The starting design is a 117-residue nanobody, and its target is an RNA-binding S4 domain-containing protein from Bacillota. It has no well-defined position on that target, so none of its side chains can be assigned a contact. All structures and binding effects here are computed, not measured.

Target sequence: MRIDKFLKDSRLVKRRTIAKQLCDAKKIAVNDKKVKAGAEVKLADIITIEYAKMVLKVEIVSLKIELSKALASTCYEEVARVIKEDKTYDA

Starting nanobody: QVQLVESGGGLVQPGGSLRLSCAASRSGFSRLSAGWYRQAPGKERESVASHFSTGRIVYADSVKGRFTISRDNAKNTVYLQMNSLKPEDTAVYYCTTYDFRASTRSWGQGTQVTVSS

Modelled complex:
């Protein structure tokens, strides 16, 4: 399965075009290697996703992704999360 | 570095059982995700079972109800109990760990499992 399709179908990213943009910006890694949107993923791969305010690491636990919104996230497990620090704003 | 040593593979008849062991060479094993992959001749390597550092356990659909992953943190060891073995389970089985803090994955050398009458 392509990484961009996995990101969209799992709802880790809302649209496949956004998944491609993140890959092109080097914000997506598979097993700690930065990838293009067409890279293949498999069970037990670790995906690192750099969002605007956090970095998320997930492990793929199924490639049979549930179509329902409520169950789509069951295809992965969060294994680490790092919140990007914001500046403290006193004014 | 984590050194991983698998054992317990072999030849077994369909319907039989094997227990794989994977011993790790370091302290802090309980913080690692540990799992088993397999690769059959001419096929891509695939996940079989994972015991995540969060405590969650996940199995491939093809082995659910037949295989059980467990770990003994005092012995730095992860196990795969394989019951009701089928010829399609024939593969080299690899132990793996992932350390999120160091962002490192380690692999064992593999152990052969052959299910044949």
């Amino acid at each position: 399965m392509r990484i961009d399709k996995f990101l969209k179908d799992s709802r880790l990213v809302k649209r496949r075009t956004i998944a491609k943009q993140l890959c092109d910006a080097k914000k997506i890694a598979v097993n700690d290697k930065k990838v293009k949107a067409g890279a293949e993923v498999k069970l037990a791969d670790i995906i690192t996703i750099e969002y605007a305010k956090m970095v998320l690491k997930v492990e793929i636990v199924s490639l049979k992704i549930e179509l329902s919104k409520a169950l789509a996230s069951t295809c992965y497990e969060e294994v680490a999360r790092v919140i990007k620090e914001d500046k403290t704003y006193d004014a | 570095q984590v050194q991983l040593v698998e054992s317990g593979g072999g030849l077994v008849q369909p319907g039989g059982s094997l227990r794989l062991s994977c011993a790790a060479s370091r302290s802090g094993f309980s913080r690692l995700s540990a799992g088993w992959y397999r690769q059959a001749p001419g096929k891509e390597r695939e996940s079989v079972a994972s015991h995540f550092s969060t405590g969650r356990i996940v199995y491939a659909d093809s082995v659910k109800g037949r295989f059980t992953i467990s770990r003994d943190n005092a012995k730095n060891t992860v196990y795969l109990q394989m019951n009701s073995l089928k010829p399609e389970d024939t593969a080299v089985y690899y132990c793996t760990t992932y350390d999120f803090r160091a962002s490192t994955r380690s692999w064992g050398q593999g152990t052969q499992v052959t299910v044949s009458s």

Residues are numbered sequentially along each chain, not by an antibody scheme. Mutations are always in the binder, and each step modifies the running best, initially the starting design.

## Step 1: Two arginines and a tyrosine

R56N in CDR2 joins Y98W and R105E in CDR3, at positions with no assigned partners. Once this variant is adopted, the binder is predicted to hold the target more loosely. Its placement stays uncertain, so contacts cannot explain the loss, and the mutations are dropped.

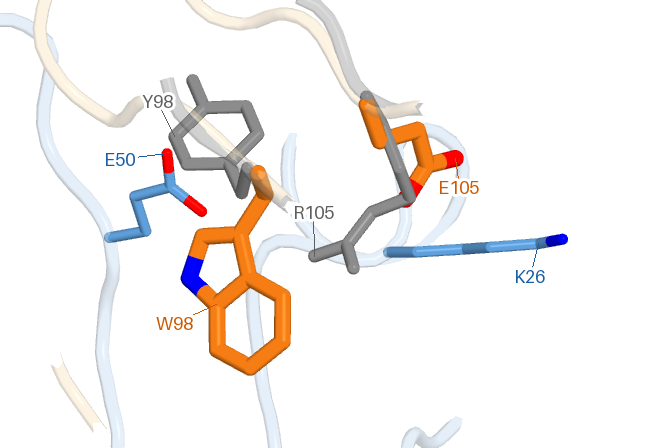
Y98W and R105E near target Lys26 and Glu50, with the old binder overlaid on the new pose; old side chains are gray, new ones orange and target residues blue. Here and below, any dashes link polar atoms that lie close in one sampled model; the description keeps to bonds found in a majority of the models.

## Step 2: Histidine at 105

R105H gives the binder's Arg105, which has no known partner, a shorter and mostly neutral side chain. With R105H in place, computed binding is weaker than for the running best. No clear pose emerges to show why, and arginine stays.

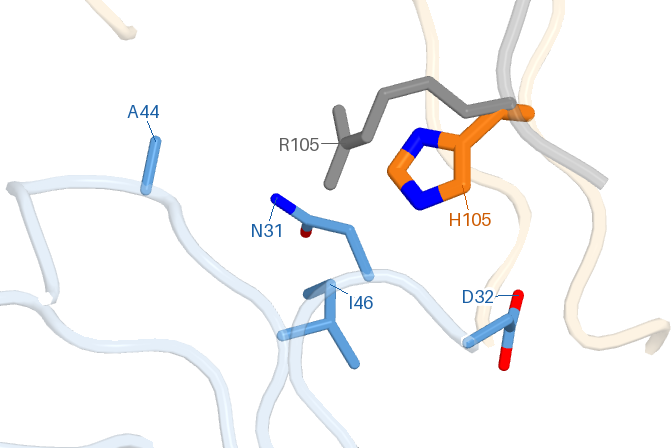
R105H with target Asn31, Asp32, Ala44 and Ile46.

## Step 3: Basic residues in CDR3

Y98R, F100K and S103H replace two aromatic residues and a serine, none with defined contacts. The trio is expected to weaken the complex and is discarded. The binder still finds no settled position, leaving the cause open.

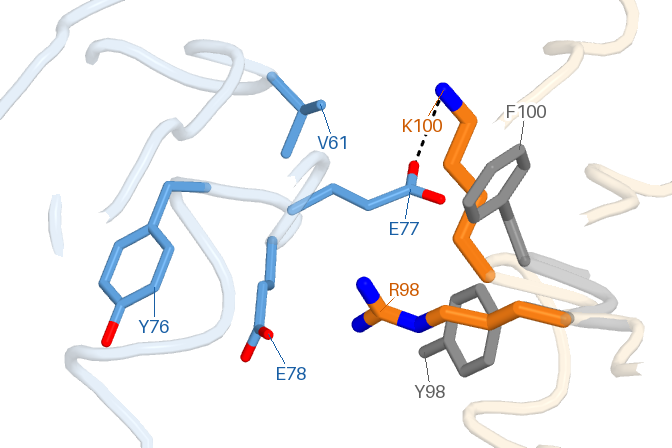
Y98R and F100K near target Val61, Tyr76, Glu77 and Glu78, with the old binder overlaid.

## Step 4: A lysine and two valines

R56K keeps a positive charge in CDR2, while Y98V and R105V put small branched groups in CDR3. The old residues have no reliable contacts. The modelled interface after these mutations is plausibly less stable. The pose remains unresolved, and the starting design stands.

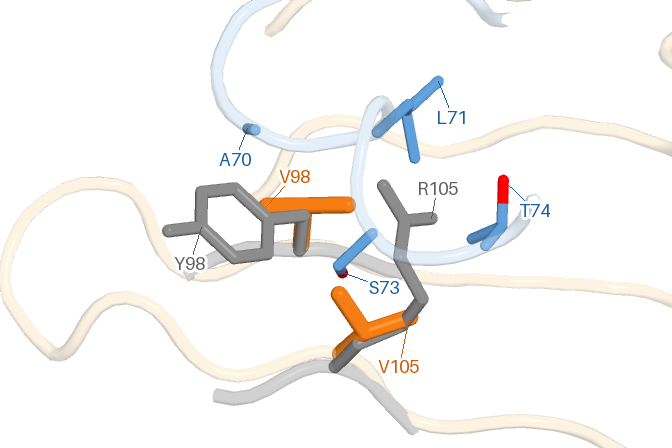
Y98V and R105V near target Ala70, Leu71, Ser73 and Thr74, with the old binder overlaid.

## Step 5: Smaller side chains

R56L, Y98T and F100V shrink three large binder residues whose partners are undetermined. Per the model, the combination probably lowers affinity for the target. Without a trustworthy pose, no single mutation can be blamed, and none is kept.

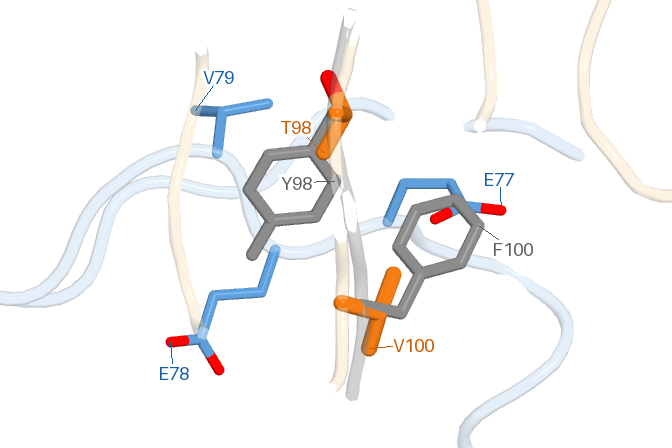
Y98T and F100V near target Glu77, Glu78 and Val79, with the old binder overlaid.

## Step 6: Tryptophan, methionine and lysine

Y98W, F100M and S103K give CDR3 a larger ring, a flexible nonpolar chain and a positive charge, again where no contacts are established. With this variant adopted, the predicted grip on the target is looser. The binder's position is still ambiguous and offers no explanation, so the starting design remains.

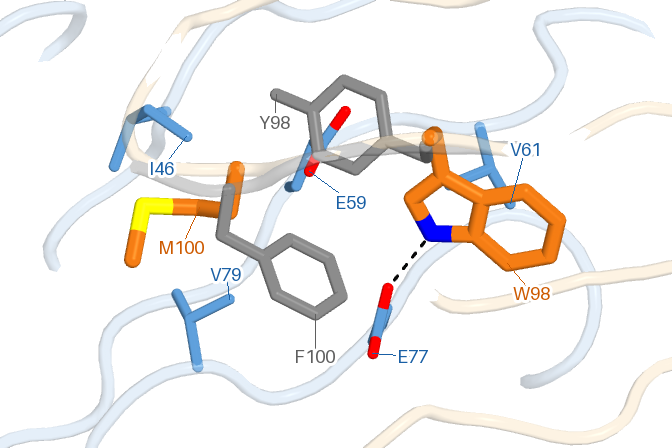
F100M and Y98W near target Ile46, Glu59, Val61, Glu77 and Val79, with the old binder overlaid.

## Step 7: CDR1 and CDR2

S33T in CDR1 accompanies S50Q and F52Y in CDR2, replacing residues with no assignable contacts. With these in place, predicted binding is stronger, and the variant becomes the running best.

A defined pose appears. The binder's Tyr52 hydrogen-bonds to target Glu59 and rests against Glu59 and Val79, both on strands. Its Gln50 grazes Glu59, while Thr33 makes no consistent contact. Tyrosine offers a carboxylate the hydrogen-bond donor that phenylalanine lacks, which may help fix the pose, although none of the three mutations is tested alone.

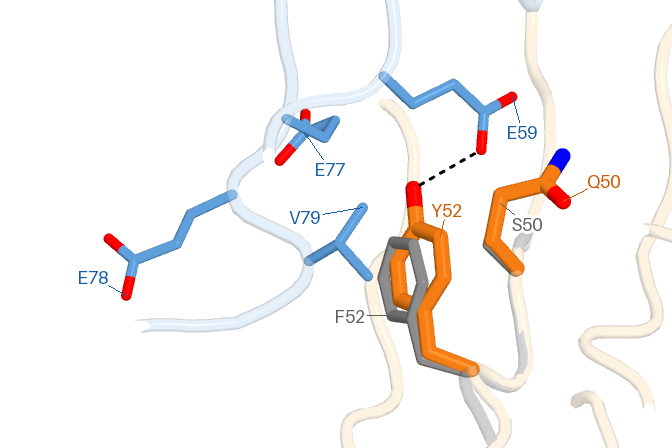
F52Y and S50Q near target Glu59, Glu77, Glu78 and Val79, with the old binder overlaid.

## Step 8: Positions 52, 56 and 100

Y52W, R56K and F100L alter three contacting residues. The binder's Tyr52 engages target Glu59 and Val79, Arg56 hydrogen-bonds to the backbone of target Glu78, and Phe100 lies against target Lys57 and Val79. The set is expected to weaken the complex greatly and is rejected. The defined pose disappears. Losing the hydroxyl, the guanidinium group or the phenyl ring could each contribute.

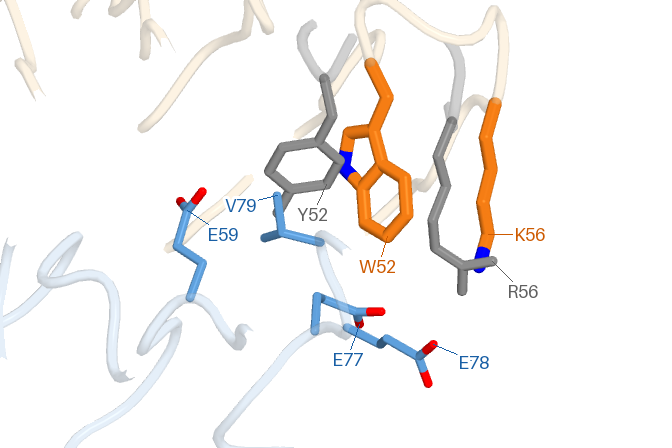
Y52W and R56K with target Glu59, Glu77, Glu78 and Val79.

## Step 9: Histidine and asparagine

Q50H replaces the glutamine that grazes target Glu59, and F100N replaces the ring lying on target Lys57 and Val79. The predicted interface after these mutations is plausibly more stable, and both are carried forward. The binder's His50 lightly touches target Glu59 and Val61, while Asn100 trades packing for a hydrogen bond to Lys57. This comparison alone cannot say which mutation helps.

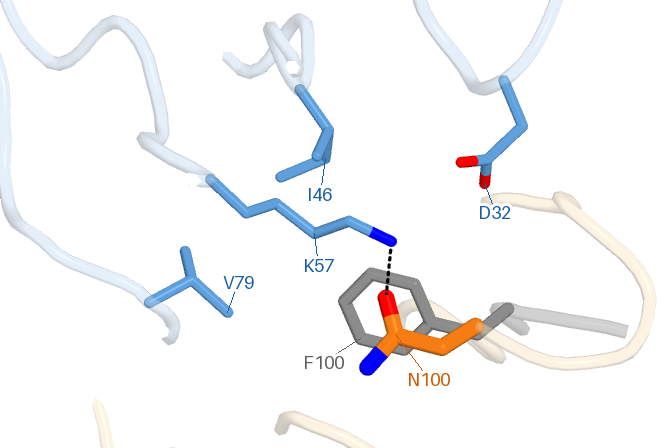
F100N with target Asp32, Ile46, Lys57 and Val79.

## Step 10: Glutamine at 50

H50Q reverts the histidine at the edge of target Glu59 and Val61, leaving the binder's Asn100 in place. Per the model, H50Q probably lowers affinity sharply. The pose is no longer defined, and histidine is retained. It evidently matters more than its light contacts suggest, perhaps because a rigid ring fits this space better than a flexible amide chain.

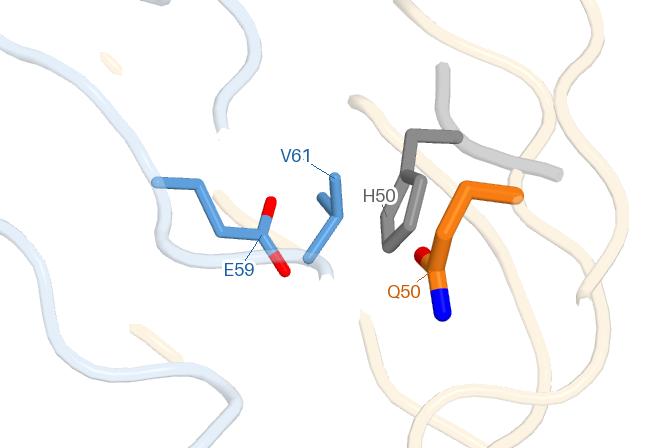
H50Q with target Glu59 and Val61.

## Step 11: Phenylalanine at 100

N100F reverts the other mutation from step 9, giving up asparagine's hydrogen bond to target Lys57. Once N100F is adopted, the binder is predicted to bind more tightly, making this the running best.

The binder's Phe100 now lies against target Ile46 and Lys57. A ring can cover both isoleucine and the hydrocarbon stem of lysine, which is probably worth more than an exposed hydrogen bond. The design differs from that of step 7 only by His50, so the gain in step 9 traces to histidine.

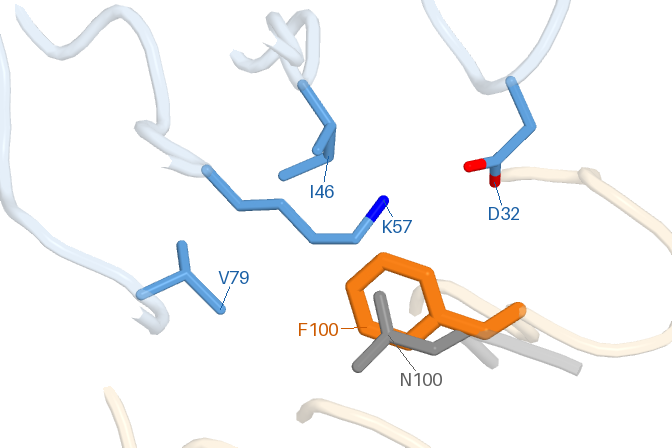
N100F with target Asp32, Ile46, Lys57 and Val79.

## Step 12: One mutation in each CDR

L32M, H50Q and T104D change two binder residues that lack persistent contacts, along with the histidine beside target Glu59 and Val61. With these in place, computed binding is much weaker than for the running best, which stands.

The binder's Gln50 brushes only Glu59, and Met32 and Asp104 find no lasting partner. Elsewhere, its Tyr98 loses a hydrogen bond to the backbone of target Asn31 and Phe100 leaves target Ile46, while Tyr52 gains packing and Arg56 a salt bridge with target Glu77. Removing histidine probably contributes, given step 10.

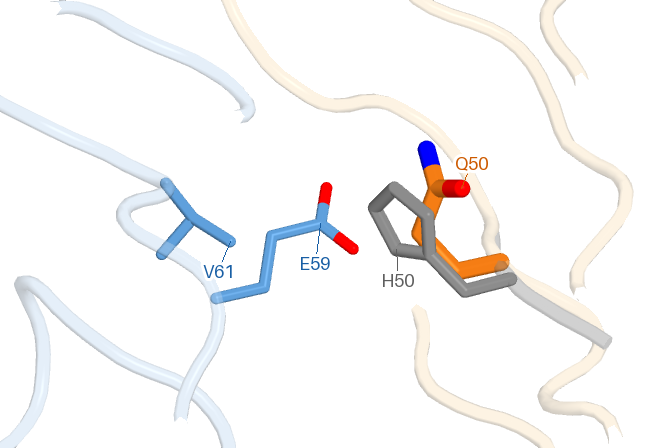
H50Q with target Glu59 and Val61.

## Step 13: Lysine at 105

R105K changes a CDR3 arginine that rests on target Ala44, hydrogen-bonds to its backbone and forms a salt bridge with target Glu59. The mutation is expected to weaken the complex severely and is not kept. No reliable pose survives, although the charge is conserved. Arginine's broad guanidinium group can serve two acceptors at once, which lysine's single amine probably cannot manage here.

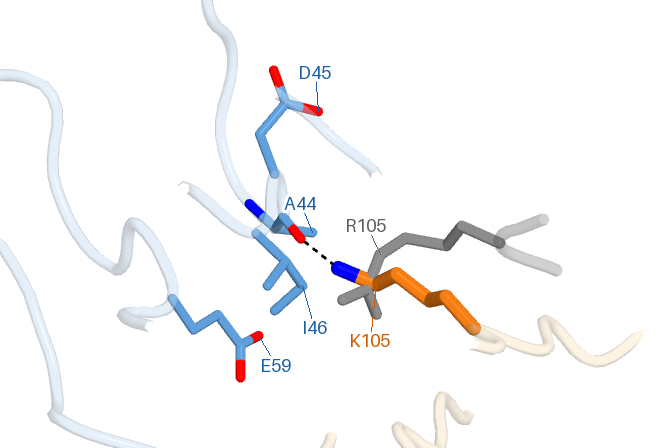
R105K with target Ala44, Asp45, Ile46 and Glu59.

## Step 14: Exchanging glycines

G28N removes a CDR1 glycine with no regular contact, and S103G replaces a CDR3 serine that skims target Asn31 and Asp32. The modelled interface afterwards is plausibly far less stable, and both are dropped.

The binder's Asn28 finds no steady partner, and Gly103 skims only Asp32. Its Tyr52 gains target Glu77, but Tyr98 loses the bond to target Asn31 and Phe100 loses target Ile46. Either mutation could alter loop shape.

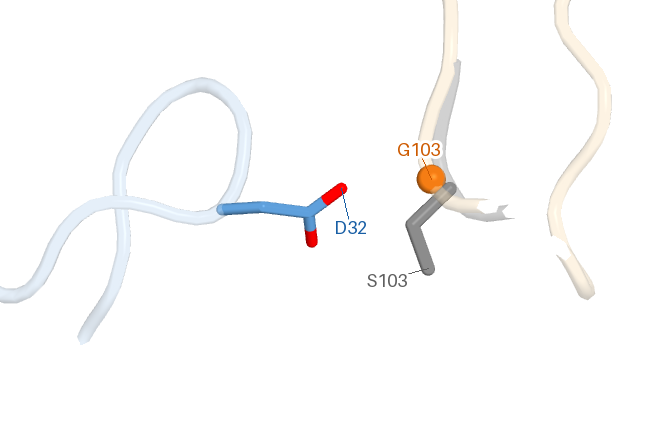
S103G beside target Asp32, with the old binder overlaid.

## Step 15: Three peripheral positions

R31N, T54V and A102L change one residue per CDR. Of these, only the binder's Thr54 regularly reaches the target, lightly touching Val79 and Ala80. Per the model, the set probably lowers affinity, so it is left behind.

None of the new side chains holds a contact. As in step 12, the binder's Tyr52 and Arg56 engage target Glu77, while Tyr98 loses its bond to target Asn31 and Phe100 leaves target Ile46. A small shift of the binder may be responsible.

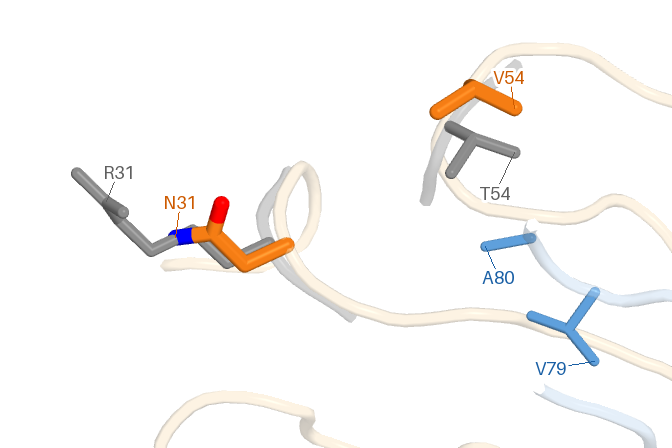
T54V and R31N, with target Val79 and Ala80.

## Step 16: Two hydroxyl groups

T54V and S103G remove hydroxyls from binder residues bordering target Val79 and Ala80, and target Asn31 and Asp32, respectively. With this variant adopted, predicted binding is far looser, and the running best is unchanged.

The binder's Val54 has no lasting contact, and Gly103 just reaches Asp32. Its framework Tyr37 loses a hydrogen bond to the backbone of target Ile60, and Tyr52 stops packing on target Glu59 and Val79. The Glu77 contacts reappear and Tyr98 bonds to target Lys57, apparently without compensating.

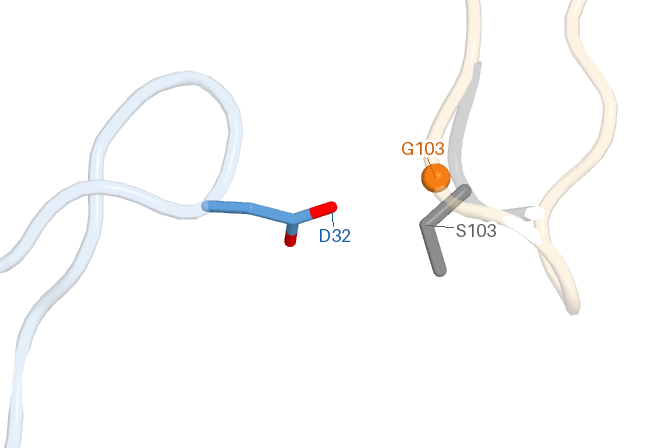
S103G beside target Asp32, with the old binder overlaid.

## Step 17: Aspartate at 104

T104D alone adds a negative charge at a CDR3 position with no persistent contact. With T104D in place, computed binding is weaker than for the running best, and threonine stays.

The binder's Asp104 has no steady partner either, so the effect seems indirect. Its neighbor Ser103 settles against target Asp32 and the Glu77 contacts form, but Tyr98 loses its bond to target Asn31. This mutation may account for part of the loss in step 12.

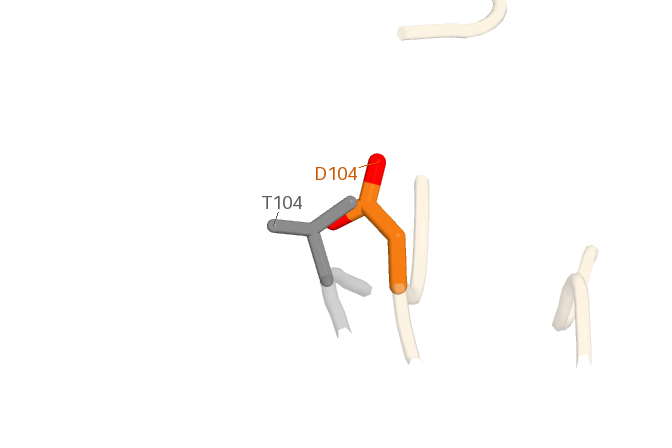
T104D, with no target residue close enough to be drawn.

## Step 18: Glycine at 103

S103G alone removes the side chain that skims target Asn31 and Asp32. It is expected to weaken the complex greatly and is rejected.

The binder's Gly103 keeps a faint contact with Asp32. Its Tyr98 loses both packing and hydrogen bonding with target Asn31, and Tyr52 exchanges packing on target Glu59 for Glu77. Glycine's flexibility may unsettle CDR3, which could also explain steps 14 and 16.

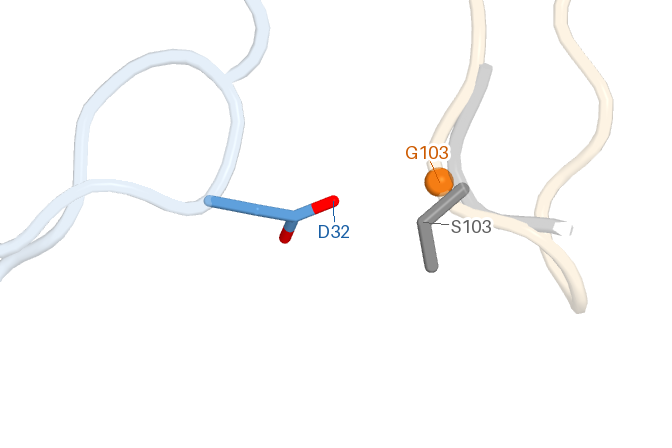
S103G beside target Asp32, with the old binder overlaid.

## Step 19: Two serines

S30I replaces a CDR1 serine without regular contacts, and S103G again replaces the serine beside target Asn31 and Asp32. The predicted interface after this pair is plausibly much less stable, and neither is kept.

The binder's Ile30 gains no steady contact, while Gly103 still grazes both target residues. Its Tyr98 and Tyr52 lose the same contacts as in step 18, and Tyr52 and Arg56 engage target Glu77. Isoleucine apparently fails to offset the glycine.

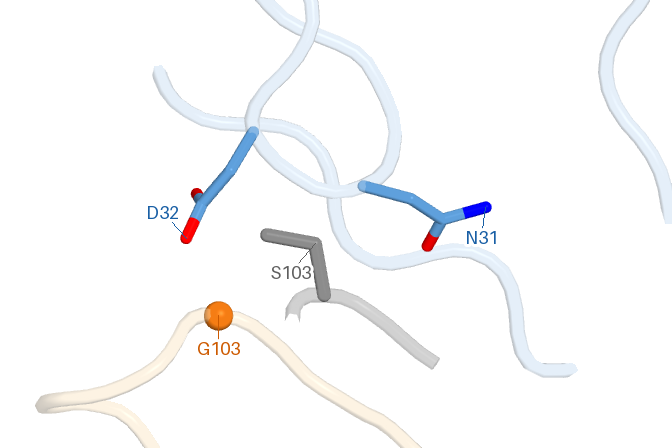
S103G with target Asn31 and Asp32.

## What the target asks of a binder

The best design overall comes from step 11 and carries S33T, S50H and F52Y. It is predicted to bind far better than the start, with moderate confidence in the interface.

Final nanobody: QVQLVESGGGLVQPGGSLRLSCAASRSGFSRLTAGWYRQAPGKERESVAHHYSTGRIVYADSVKGRFTISRDNAKNTVYLQMNSLKPEDTAVYYCTTYDFRASTRSWGQGTQVTVSS

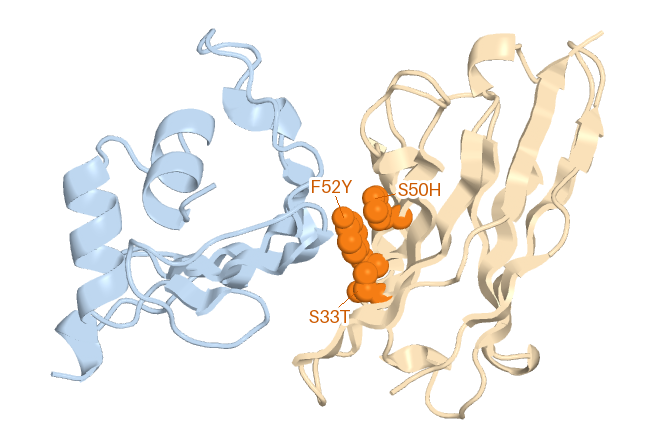
The final complex, with the target pale blue, the binder pale orange and side chains that differ from the start as orange spheres.

The predictions favor a binder organized around target Glu59, which takes hydrogen bonds from the binder's Tyr37 and Tyr52 and a salt bridge from Arg105. Position 105 calls for arginine, since lysine's charge is not enough. Position 50 prefers histidine to glutamine, and position 100 prefers phenylalanine to asparagine over target Ile46 and Lys57. Tyrosine appears to suit positions 52 and 98, the latter hydrogen-bonding to target Asn31 and Asp32, although neither is varied alone.

The binder's Arg56 and Val58 meet target Glu78 and Glu77, respectively. Its framework also contributes, though untested: Tyr37, Arg45, Ser47 and Trp107 together cover target Leu43, Ala44 and Val61, and Glu44 pairs with target Lys64.

The predictions disfavor glycine at binder position 103 and aspartate at 104, even though these sites touch the target little or not at all. Extra contacts with target Glu77 repeatedly accompany weaker predicted binding. They appear to be a poor trade for the binder's Tyr98 bond to target Asn31, its Phe100 packing on Ile46 or its Tyr52 packing on Glu59.